Mutating a minibinder against nucleoredoxin

A tryptophan stands out at this site on gastropod nucleoredoxin, in a loop just ahead of a cysteine and a pair of helical prolines. Facing it is a minibinder of 91 residues. Every structure and every change in binding discussed here comes from a computer prediction, and none has been measured.

Target sequence: MAHLEEILGSELIGQDGSVVPVSSLTDVDLIGIYFSAHWCPPCRGFTPVLGDFYKKLRAAGKKFEVVFVSSDRDQASCKEYYDSMPWLLLPYAERGLKESLAEKYSIRGIPTLVLVDPKDGSTISSEGRNIVTADSDGEEFPWKK

Starting binder: MKIREFFKGYKILRVKDKKGEEYVAISDPEGNPVPVLMKEEDFSKEKVRRILLKAYKDQVMPLPEDGAKVEDLDLSKIELLFSVSEYEEDQ

Folding the sequences together gives this model.
Amino acid sequence: MAHLEEILGSELIGQDGSVVPVSSLTDVDLIGIYFSAHWCPPCRGFTPVLGDFYKKLRAAGKKFEVVFVSSDRDQASCKEYYDSMPWLLLPYAERGLKESLAEKYSIRGIPTLVLVDPKDGSTISSEGRNIVTADSDGEEFPWKK
Amino acid sequence: MKIREFFKGYKILRVKDKKGEEYVAISDPEGNPVPVLMKEEDFSKEKVRRILLKAYKDQVMPLPEDGAKVEDLDLSKIELLFSVSEYEEDQ
Repeated sequence: MAHLEEILGSELIGQDGSVVPVSSLTDVDLIGIYFSAHWCPPCRGFTPVLGDFYKKLRAAGKKFEVVFVSSDRDQASCKEYYDSMPWLLLPYAERGLKESLAEKYSIRGIPTLVLVDPKDGSTISSEGRNIVTADSDGEEFPWKK
Repeated sequence: MKIREFFKGYKILRVKDKKGEEYVAISDPEGNPVPVLMKEEDFSKEKVRRILLKAYKDQVMPLPEDGAKVEDLDLSKIELLFSVSEYEEDQ
């Protein structure tokens, strides 16, 4: 629990603007940390694919959660993009946490989806985008080795 | 060409940072420059084409790590160089 709060802070934003405690994420089976931006053409292509995947897994009862970490230039751009997403948002003001996450997971380009253990934030896979496209029905969820 | 469609509506800009250093950046259709592609002194249309082709091939845009951060740019001094739509067909 404390490990997730160290990397994600105390609160995330949900679709309706509601506050979601990071402490509630320890109850999920897998977290995807999604680095993306609206200005990014490959991101615009991947986000709807991840959206369909997310909804499909949750409809099948799999406790998969995603946290969008924005590389958009400002709050307004981030919000406009996030309105198209069904998951959670790291508050845009948390630019320090965004930088720390990018360093922790060695993020060098976007879109990147990192699959992490909800208990401590350890990496399950840094190739989450490839997993989403290769196992589009989530049959191997949670992709543990 | 594949980059014309992939980056449809995108533009290549000359921008300055707060210290007056000039860069070449790509902007979305709304004109927001992110990321910086190279220093202006190194600019060529062909170098930009190669960067965009690699981004298309890899399906990944690089994050700006060694260039000017967006907050360090003087957005009042943006000059349009060309639109990505101006590249000809790939042959």

The tryptophan is target W39, followed by C40, P41 and P42. Binder D28, V34 and P35 gather around W39, while binder F6, F7 and Y10 meet the prolines. A binder loop, Q59 to L63, runs along target I107 to I110, with binder M61 also reaching the tryptophan's segment. Target R73, E99 and R129 add charge to the site. Each mutant is built on the best design so far, called the reference, and compared with it.

1. Suppose we are thinking of ordering L63->Y: is it predicted to bind better or worse than the starting design? Result: neither, it is about the same, and the reference stays. In the binder's loop, L63 lies against target I107 to I110 and shares a backbone hydrogen bond with R108. Tyrosine keeps all this, touches target A102 and hydrogen-bonds to S71, while binder E65 gains a salt bridge to target R108. Extra contacts need not improve the prediction.

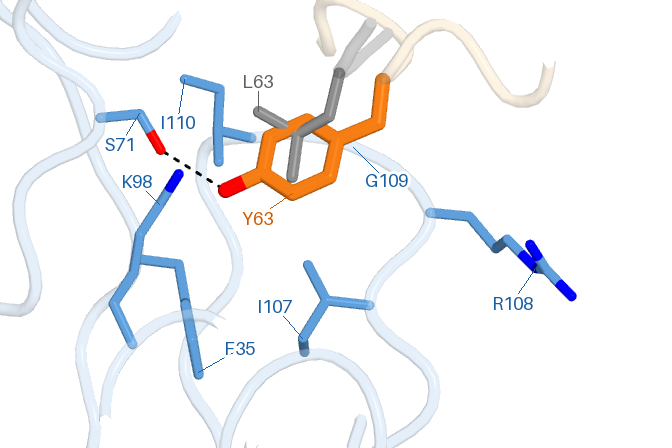
Binder mutation L63->Y near target S71 and I107 to I110, with the old side chain gray, the new one orange and target residues blue. Dashes in these pictures mark polar contacts in a single prediction; only those that persist from model to model count as bonds in the text.

2. What binding should we expect from Y10->A? Result: likely comparable to the reference, so Y10 stays. This loop tyrosine hydrogen-bonds to the backbone of target W39 and leans on P41, whereas alanine makes no lasting contact. The tyrosine's interactions appear dispensable here.

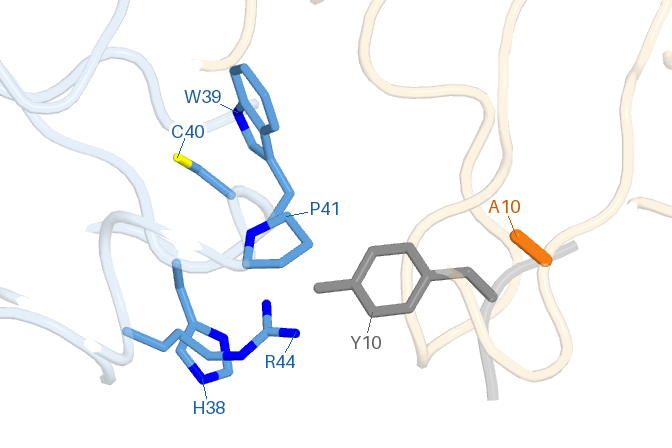
Y10->A beside target H38, W39, C40, P41 and R44.

3. With D58->E, would the modelled binder hold the target more firmly? Result: no, about as firmly as before, and D58 remains. In the binder's second helix, aspartate only grazes target R129. Glutamate offers the same charge on a longer arm and does no more.

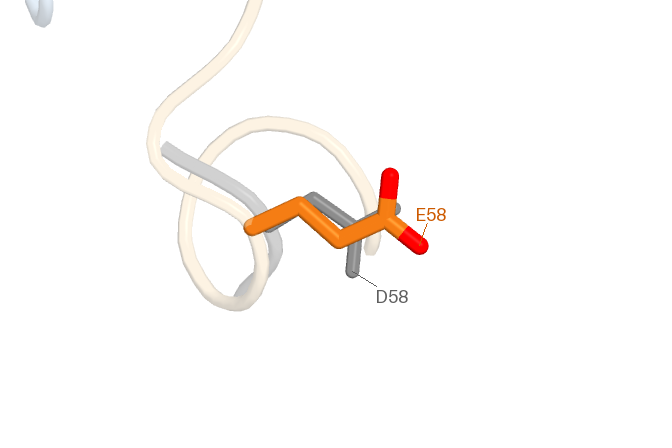
D58->E, with no target residue near enough to be drawn.

4. Is P62->Y predicted to be a tighter or a looser binder? Result: tighter, and it becomes the reference. The loop proline brushes target W39, R108 and G109, and tyrosine brushes only R108 and G109. Binder M61 also loses touch with target P41, and binder L63 with target I110. These contacts do not explain the gain. Proline restricts the backbone, so perhaps replacing it lets the loop settle more comfortably.

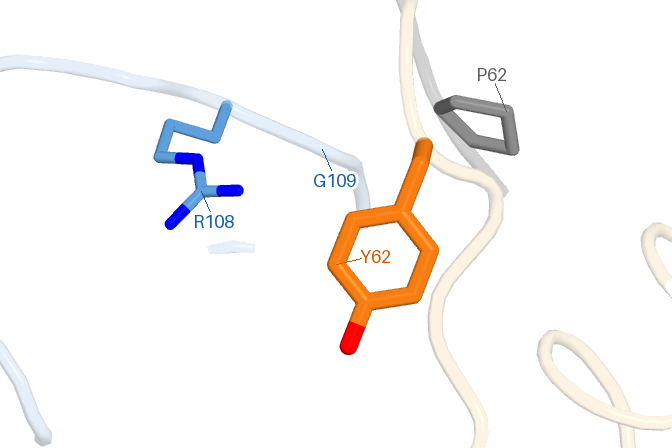
P62->Y beside target R108 and G109.

5. Which is computed to bind more tightly, P35->G or the reference? Result: neither, they look equivalent, and glycine is not adopted. Proline in the binder's third strand rests against target W39. Glycine has no side chain and gives up that contact, which suggests that proline gains little from it.

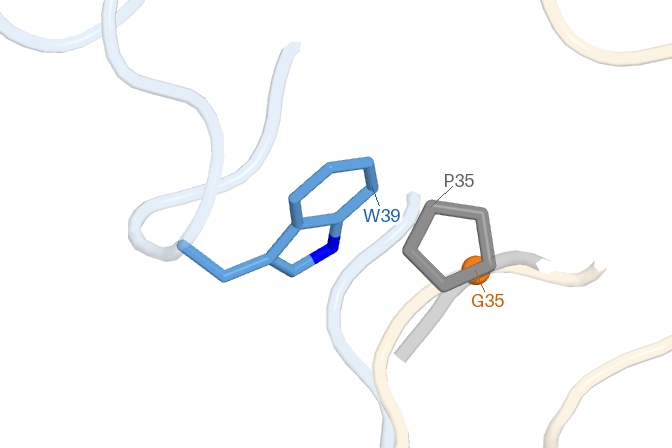
P35->G next to target W39.

6. If we order P35->L, should we expect better or worse binding? Result: better, predicted binding improves, and L35 joins Y62 in the reference. Both proline and leucine touch target W39, and a backbone hydrogen bond between binder D58 and target R129 disappears. With no new partner to credit, a plausible inference is that the larger, more flexible leucine fits the tryptophan's broad ring better.

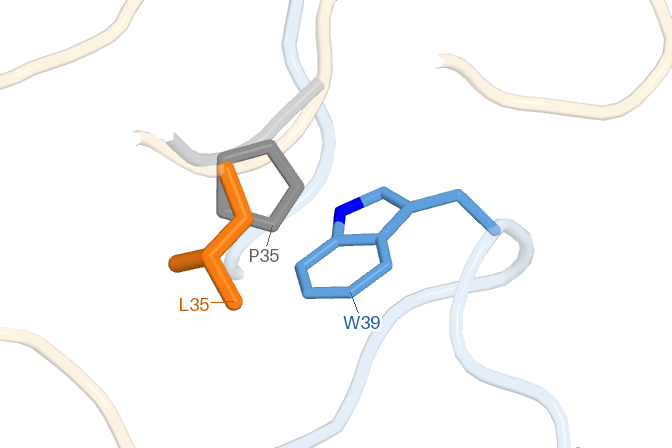
P35->L next to target W39.

7. What is the expected outcome of V34->Y? Result: binding is likely impaired, so V34 stays. This third-strand valine contacts target W39. Tyrosine keeps that contact and reaches target R73, and binder D58 regains its backbone bond to target R129. The added contacts leave the loss unexplained, though a compact, branched side chain may suit this strand better than a bulky ring.

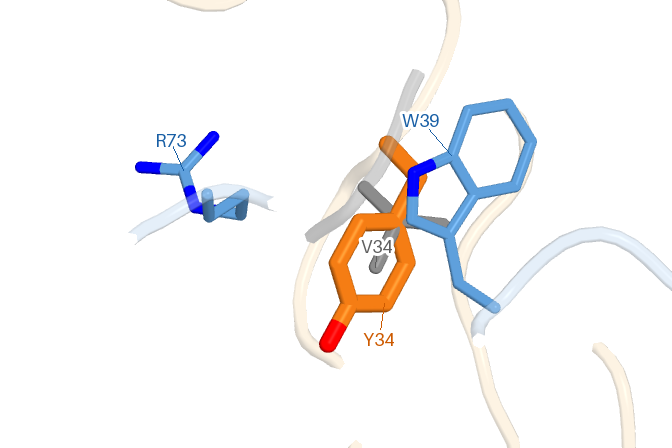
V34->Y with target W39 and R73.

8. Would L63->A give a firmer predicted hold? Result: no, about as firm as before, and the reference stands. Alanine gives up leucine's packing against target R108 and G109 but keeps the backbone hydrogen bond to R108, and the bond from binder D58 to target R129 returns. The main chain may matter more than the side chain at this loop position.

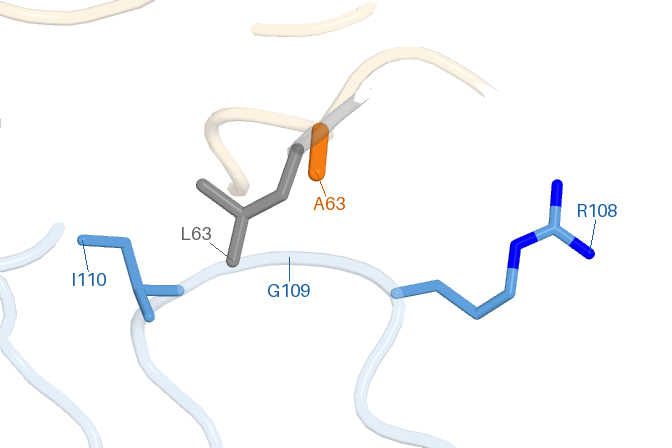
L63->A beside target R108, G109 and I110.

9. Between A55->R + M61->I + E65->I and the reference, which is predicted to bind more tightly? Result: the reference, by far, and it stays. Binder A55, in the second helix, skims target P42, while arginine finds no steady partner. Loop position 65 has none before or after. Isoleucine at 61 retains methionine's contacts with target W39, C40 and P42 and its backbone bond to I110, but binder L35 parts from W39. A branched residue at 61 might disturb the fit around the tryptophan, although the mutations cannot be judged separately.

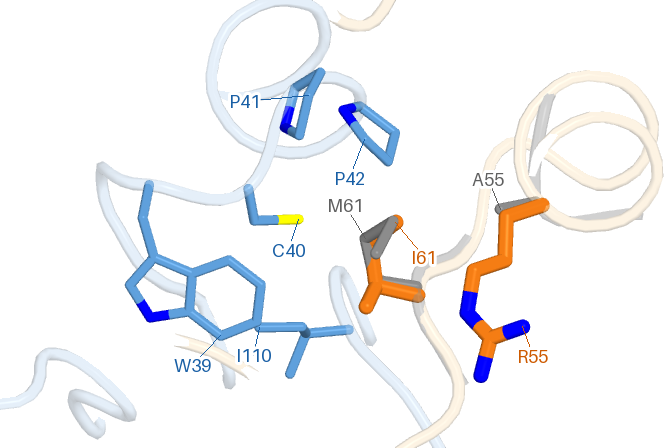
M61->I and A55->R with target W39, C40, P41, P42 and I110.

10. Is E65->R expected to bind better or worse than the reference? Result: about the same, so E65 remains. Neither side chain at this loop position engages the target steadily. Binder L63 trades packing against target R108 for I110, and binder E71 no longer sits near the like-charged target E99. Reversing the charge has no clear net effect.

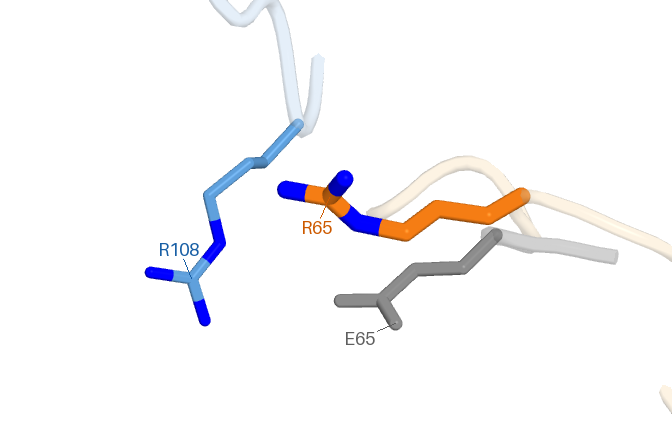
E65->R near target R108.

11. What does the prediction say for N32->L? Result: binding is likely comparable, and N32 is kept. This loop asparagine hydrogen-bonds to target R73 in the starting design, but in the reference it simply lies against it. Leucine does likewise, so the contact seems not to need a polar group.

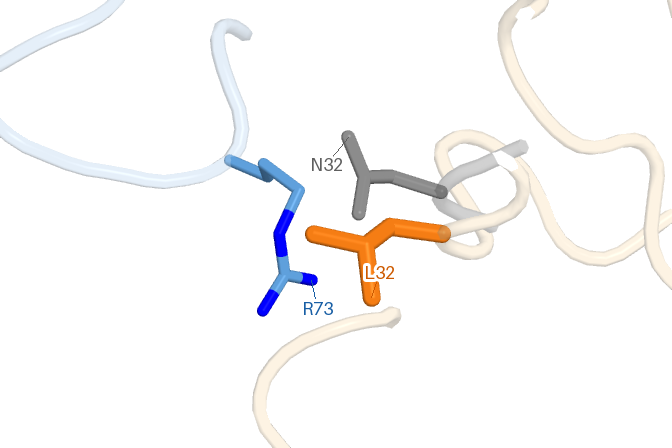
N32->L beside target R73.

12. Given V60->T, would the binder be expected to grip more firmly? Result: no, about equally, and V60 stays. In the binder's loop, valine touches target G109 and I110. Threonine, similar in shape but carrying a hydroxyl, keeps G109, loses I110 and hydrogen-bonds to target R129. The polar gain may offset the nonpolar loss.

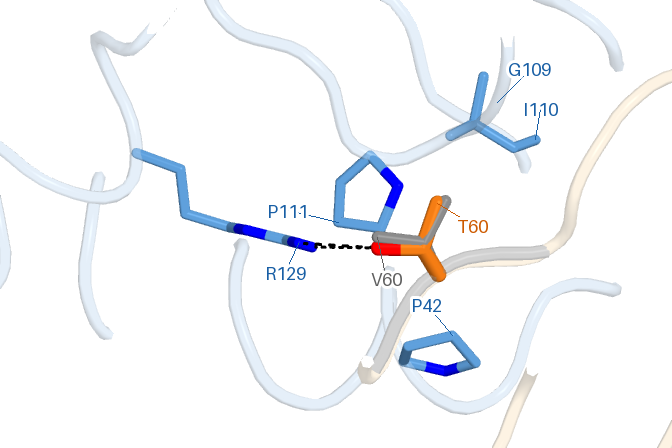
V60->T among target P42, G109, I110, P111 and R129.

13. Does F6->M + I26->L + L63->F make a tighter or a looser binder in the prediction? Result: tighter, and all three mutations enter the reference. In the first helix, methionine covers target P41 and P42 as phenylalanine does. Position 26, in the second strand, has no steady target contact either way. F63 keeps the backbone bond to target R108 and the packing against R108 and G109, and extends to I110. Its ring may cover that loop more fully, but no single mutation can claim the gain.

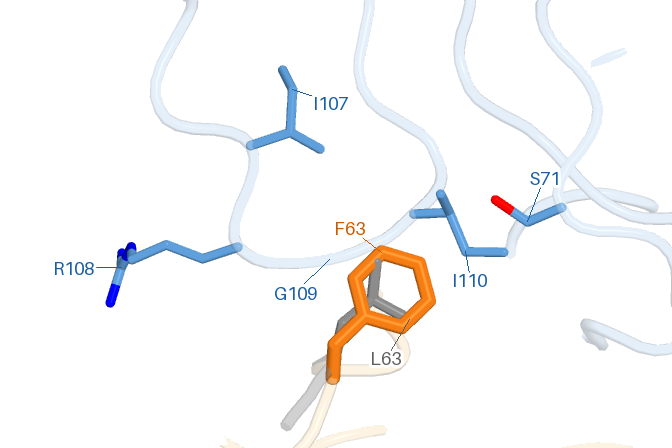
L63->F with target S71 and I107 to I110.

14. Set Q59->D beside the reference: which has the higher predicted affinity? Result: neither, so Q59 stays. This loop glutamine makes a backbone hydrogen bond to target R129. Aspartate keeps it, adds a salt bridge to R129 and presses against both R129 and P42. Meanwhile binder M61 loses target P42, which may cancel any benefit from pairing the charges.

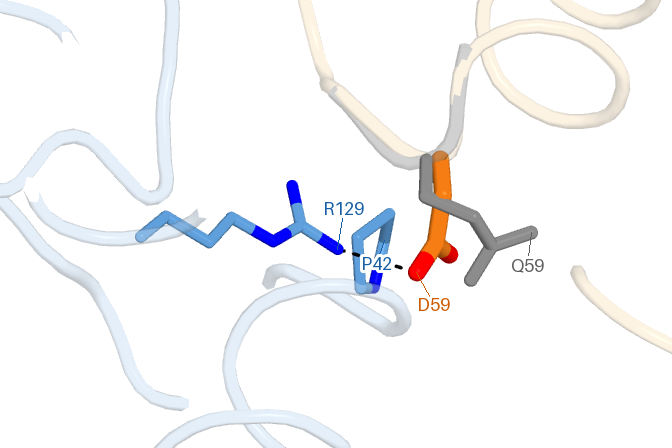
Q59->D with target P42 and R129.

15. Before ordering L35->W + Q59->W + V70->Y, should we expect better or worse binding? Result: much worse, predicted binding drops steeply, and none is carried forward. Binder W35 still meets target W39, and binder W59 keeps the backbone bond to target R129 while adding P42. Y70, in a binder loop, lies against target R73, which valine only grazes. The contacts do not account for the drop, though three large rings may be more than this interface can comfortably hold.

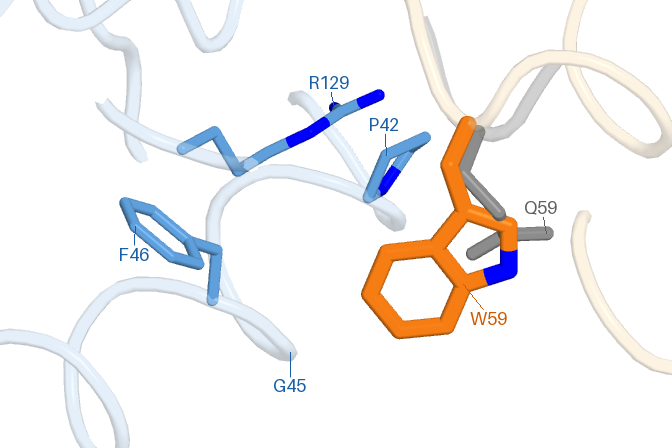
Q59->W with target P42, G45, F46 and R129.

16. How is Y10->M + M61->W + F63->R expected to fare? Result: binding is likely severely impaired, and the reference stands. M10 keeps target P41 but loses the hydrogen bond to W39. W61 keeps target W39 and the backbone bond to I110 but loses C40 and P42. R63 retains its backbone bond, yet trades packing along target R108 to I110 for a salt bridge with E99, close to the positive K98. Binder V60 also loses target I110. Since Y10->A and L63->A are each tolerated in earlier references, suspicion falls on position 61, although the new charge may contribute.

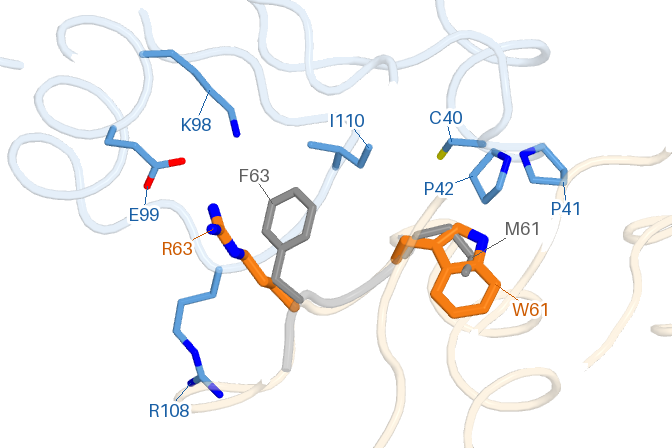
M61->W and F63->R with target C40, P42, K98, E99, R108 and I110.

17. Would Q59->V strengthen the modelled hold on the target? Result: no, it holds about as firmly, and Q59 remains. Valine preserves the backbone bond to target R129 and adds packing with P42 and R129, while binder M61 loses target C40 and P42. As with aspartate, contact gained at 59 seems to come at the methionine's expense.

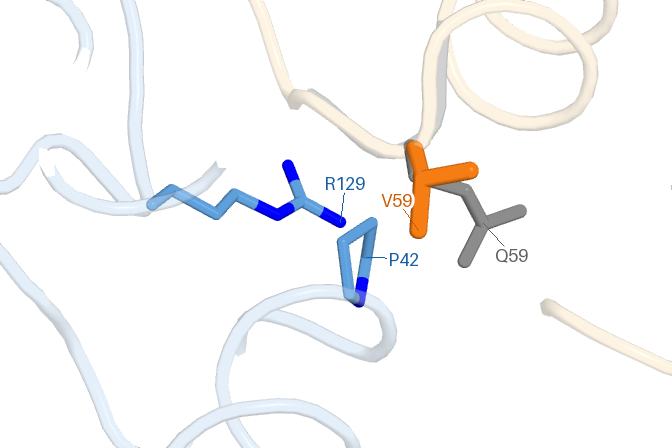
Q59->V with target P42 and R129.

18. Is V60->Q + M61->Y + Y62->Q computed to be tighter or looser than the reference? Result: far looser, and it is set aside. Q60 keeps target G109 and I110, adds P111 and R129, and hydrogen-bonds to T112 and the P111 backbone. Y61 has the same partners as methionine. Q62 only skims target R108 and G109, where tyrosine rests against R108, and binder N32 loses target R73. A rigid ring at 61 or the loss of Y62 could be responsible, and the new hydrogen bonds do not rescue the combination.

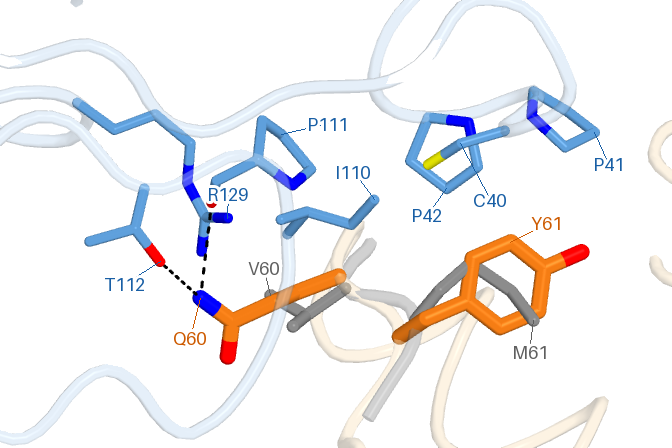
M61->Y and V60->Q with target C40, P42, I110, P111, T112 and R129.

19. Which is predicted to bind more tightly, V34->Y + V60->W + M61->K or the reference? Result: the reference, by a wide margin, and it is retained. There, binder V34 touches target W39, V60 meets target G109 and I110, and M61 spans target W39, C40 and P42. The mutant cannot be placed reliably on the target, so its contacts are unknown. V34->Y is unfavorable alone, and bulk at 60 or a charge in methionine's nonpolar surroundings may add to the harm.

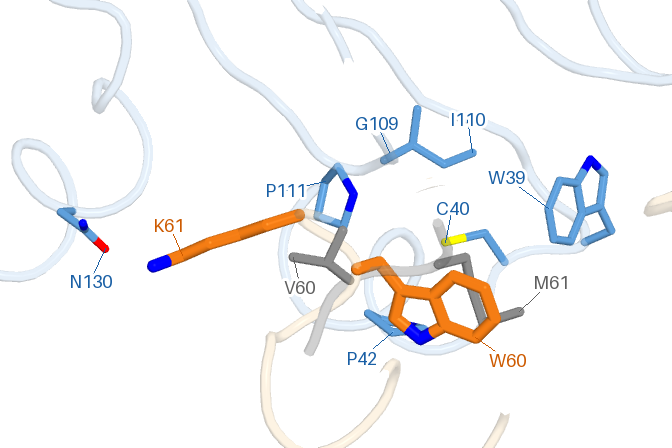
V60->W and M61->K, with the mutant laid onto the reference's pose, near target W39, C40, P42, G109 and I110.

The best design overall is mutant 13, which carries F6->M + I26->L + P35->L + P62->Y + L63->F. It is predicted to bind far better than the starting design, and its interface is modelled with confidence.

Final binder: MKIREMFKGYKILRVKDKKGEEYVALSDPEGNPVLVLMKEEDFSKEKVRRILLKAYKDQVMYFPEDGAKVEDLDLSKIELLFSVSEYEEDQ

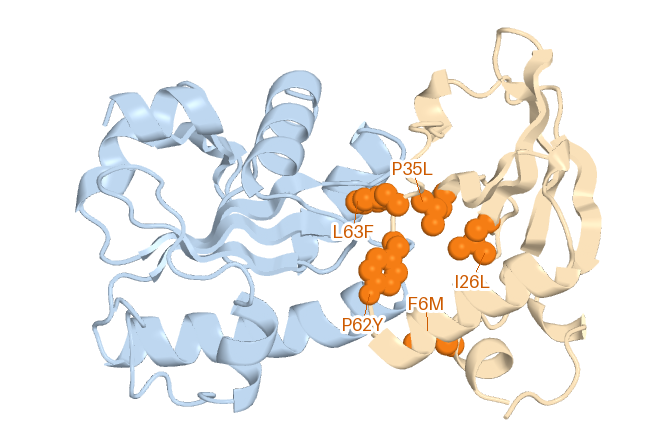
The whole final complex, with the target pale blue, the binder pale orange and side chains that differ from the start as orange spheres.

So what does this target want from a binder? The predictions favor nonpolar cover for target W39 and the neighboring prolines: valine at binder position 34, leucine at 35, and hydrophobic residues such as M6 and F7. They also favor a binder loop whose backbone at 61 and 63 pairs with target I110 and R108. Within that loop they prefer tyrosine to proline at 62, and accept several side chains at 63, with phenylalanine in the best combination. Flexible, nonpolar methionine is the safest choice at 61. Every mutant replacing it fares far worse, although each carries other mutations too.

The predictions argue against tyrosine at binder position 34 and against putting large aromatics at 35, 59 and 70 together. They give no clear reward for new hydrogen bonds or salt bridges to target S71, R108 or R129. What they appear to favor most is a good fit around the tryptophan and along the paired loops.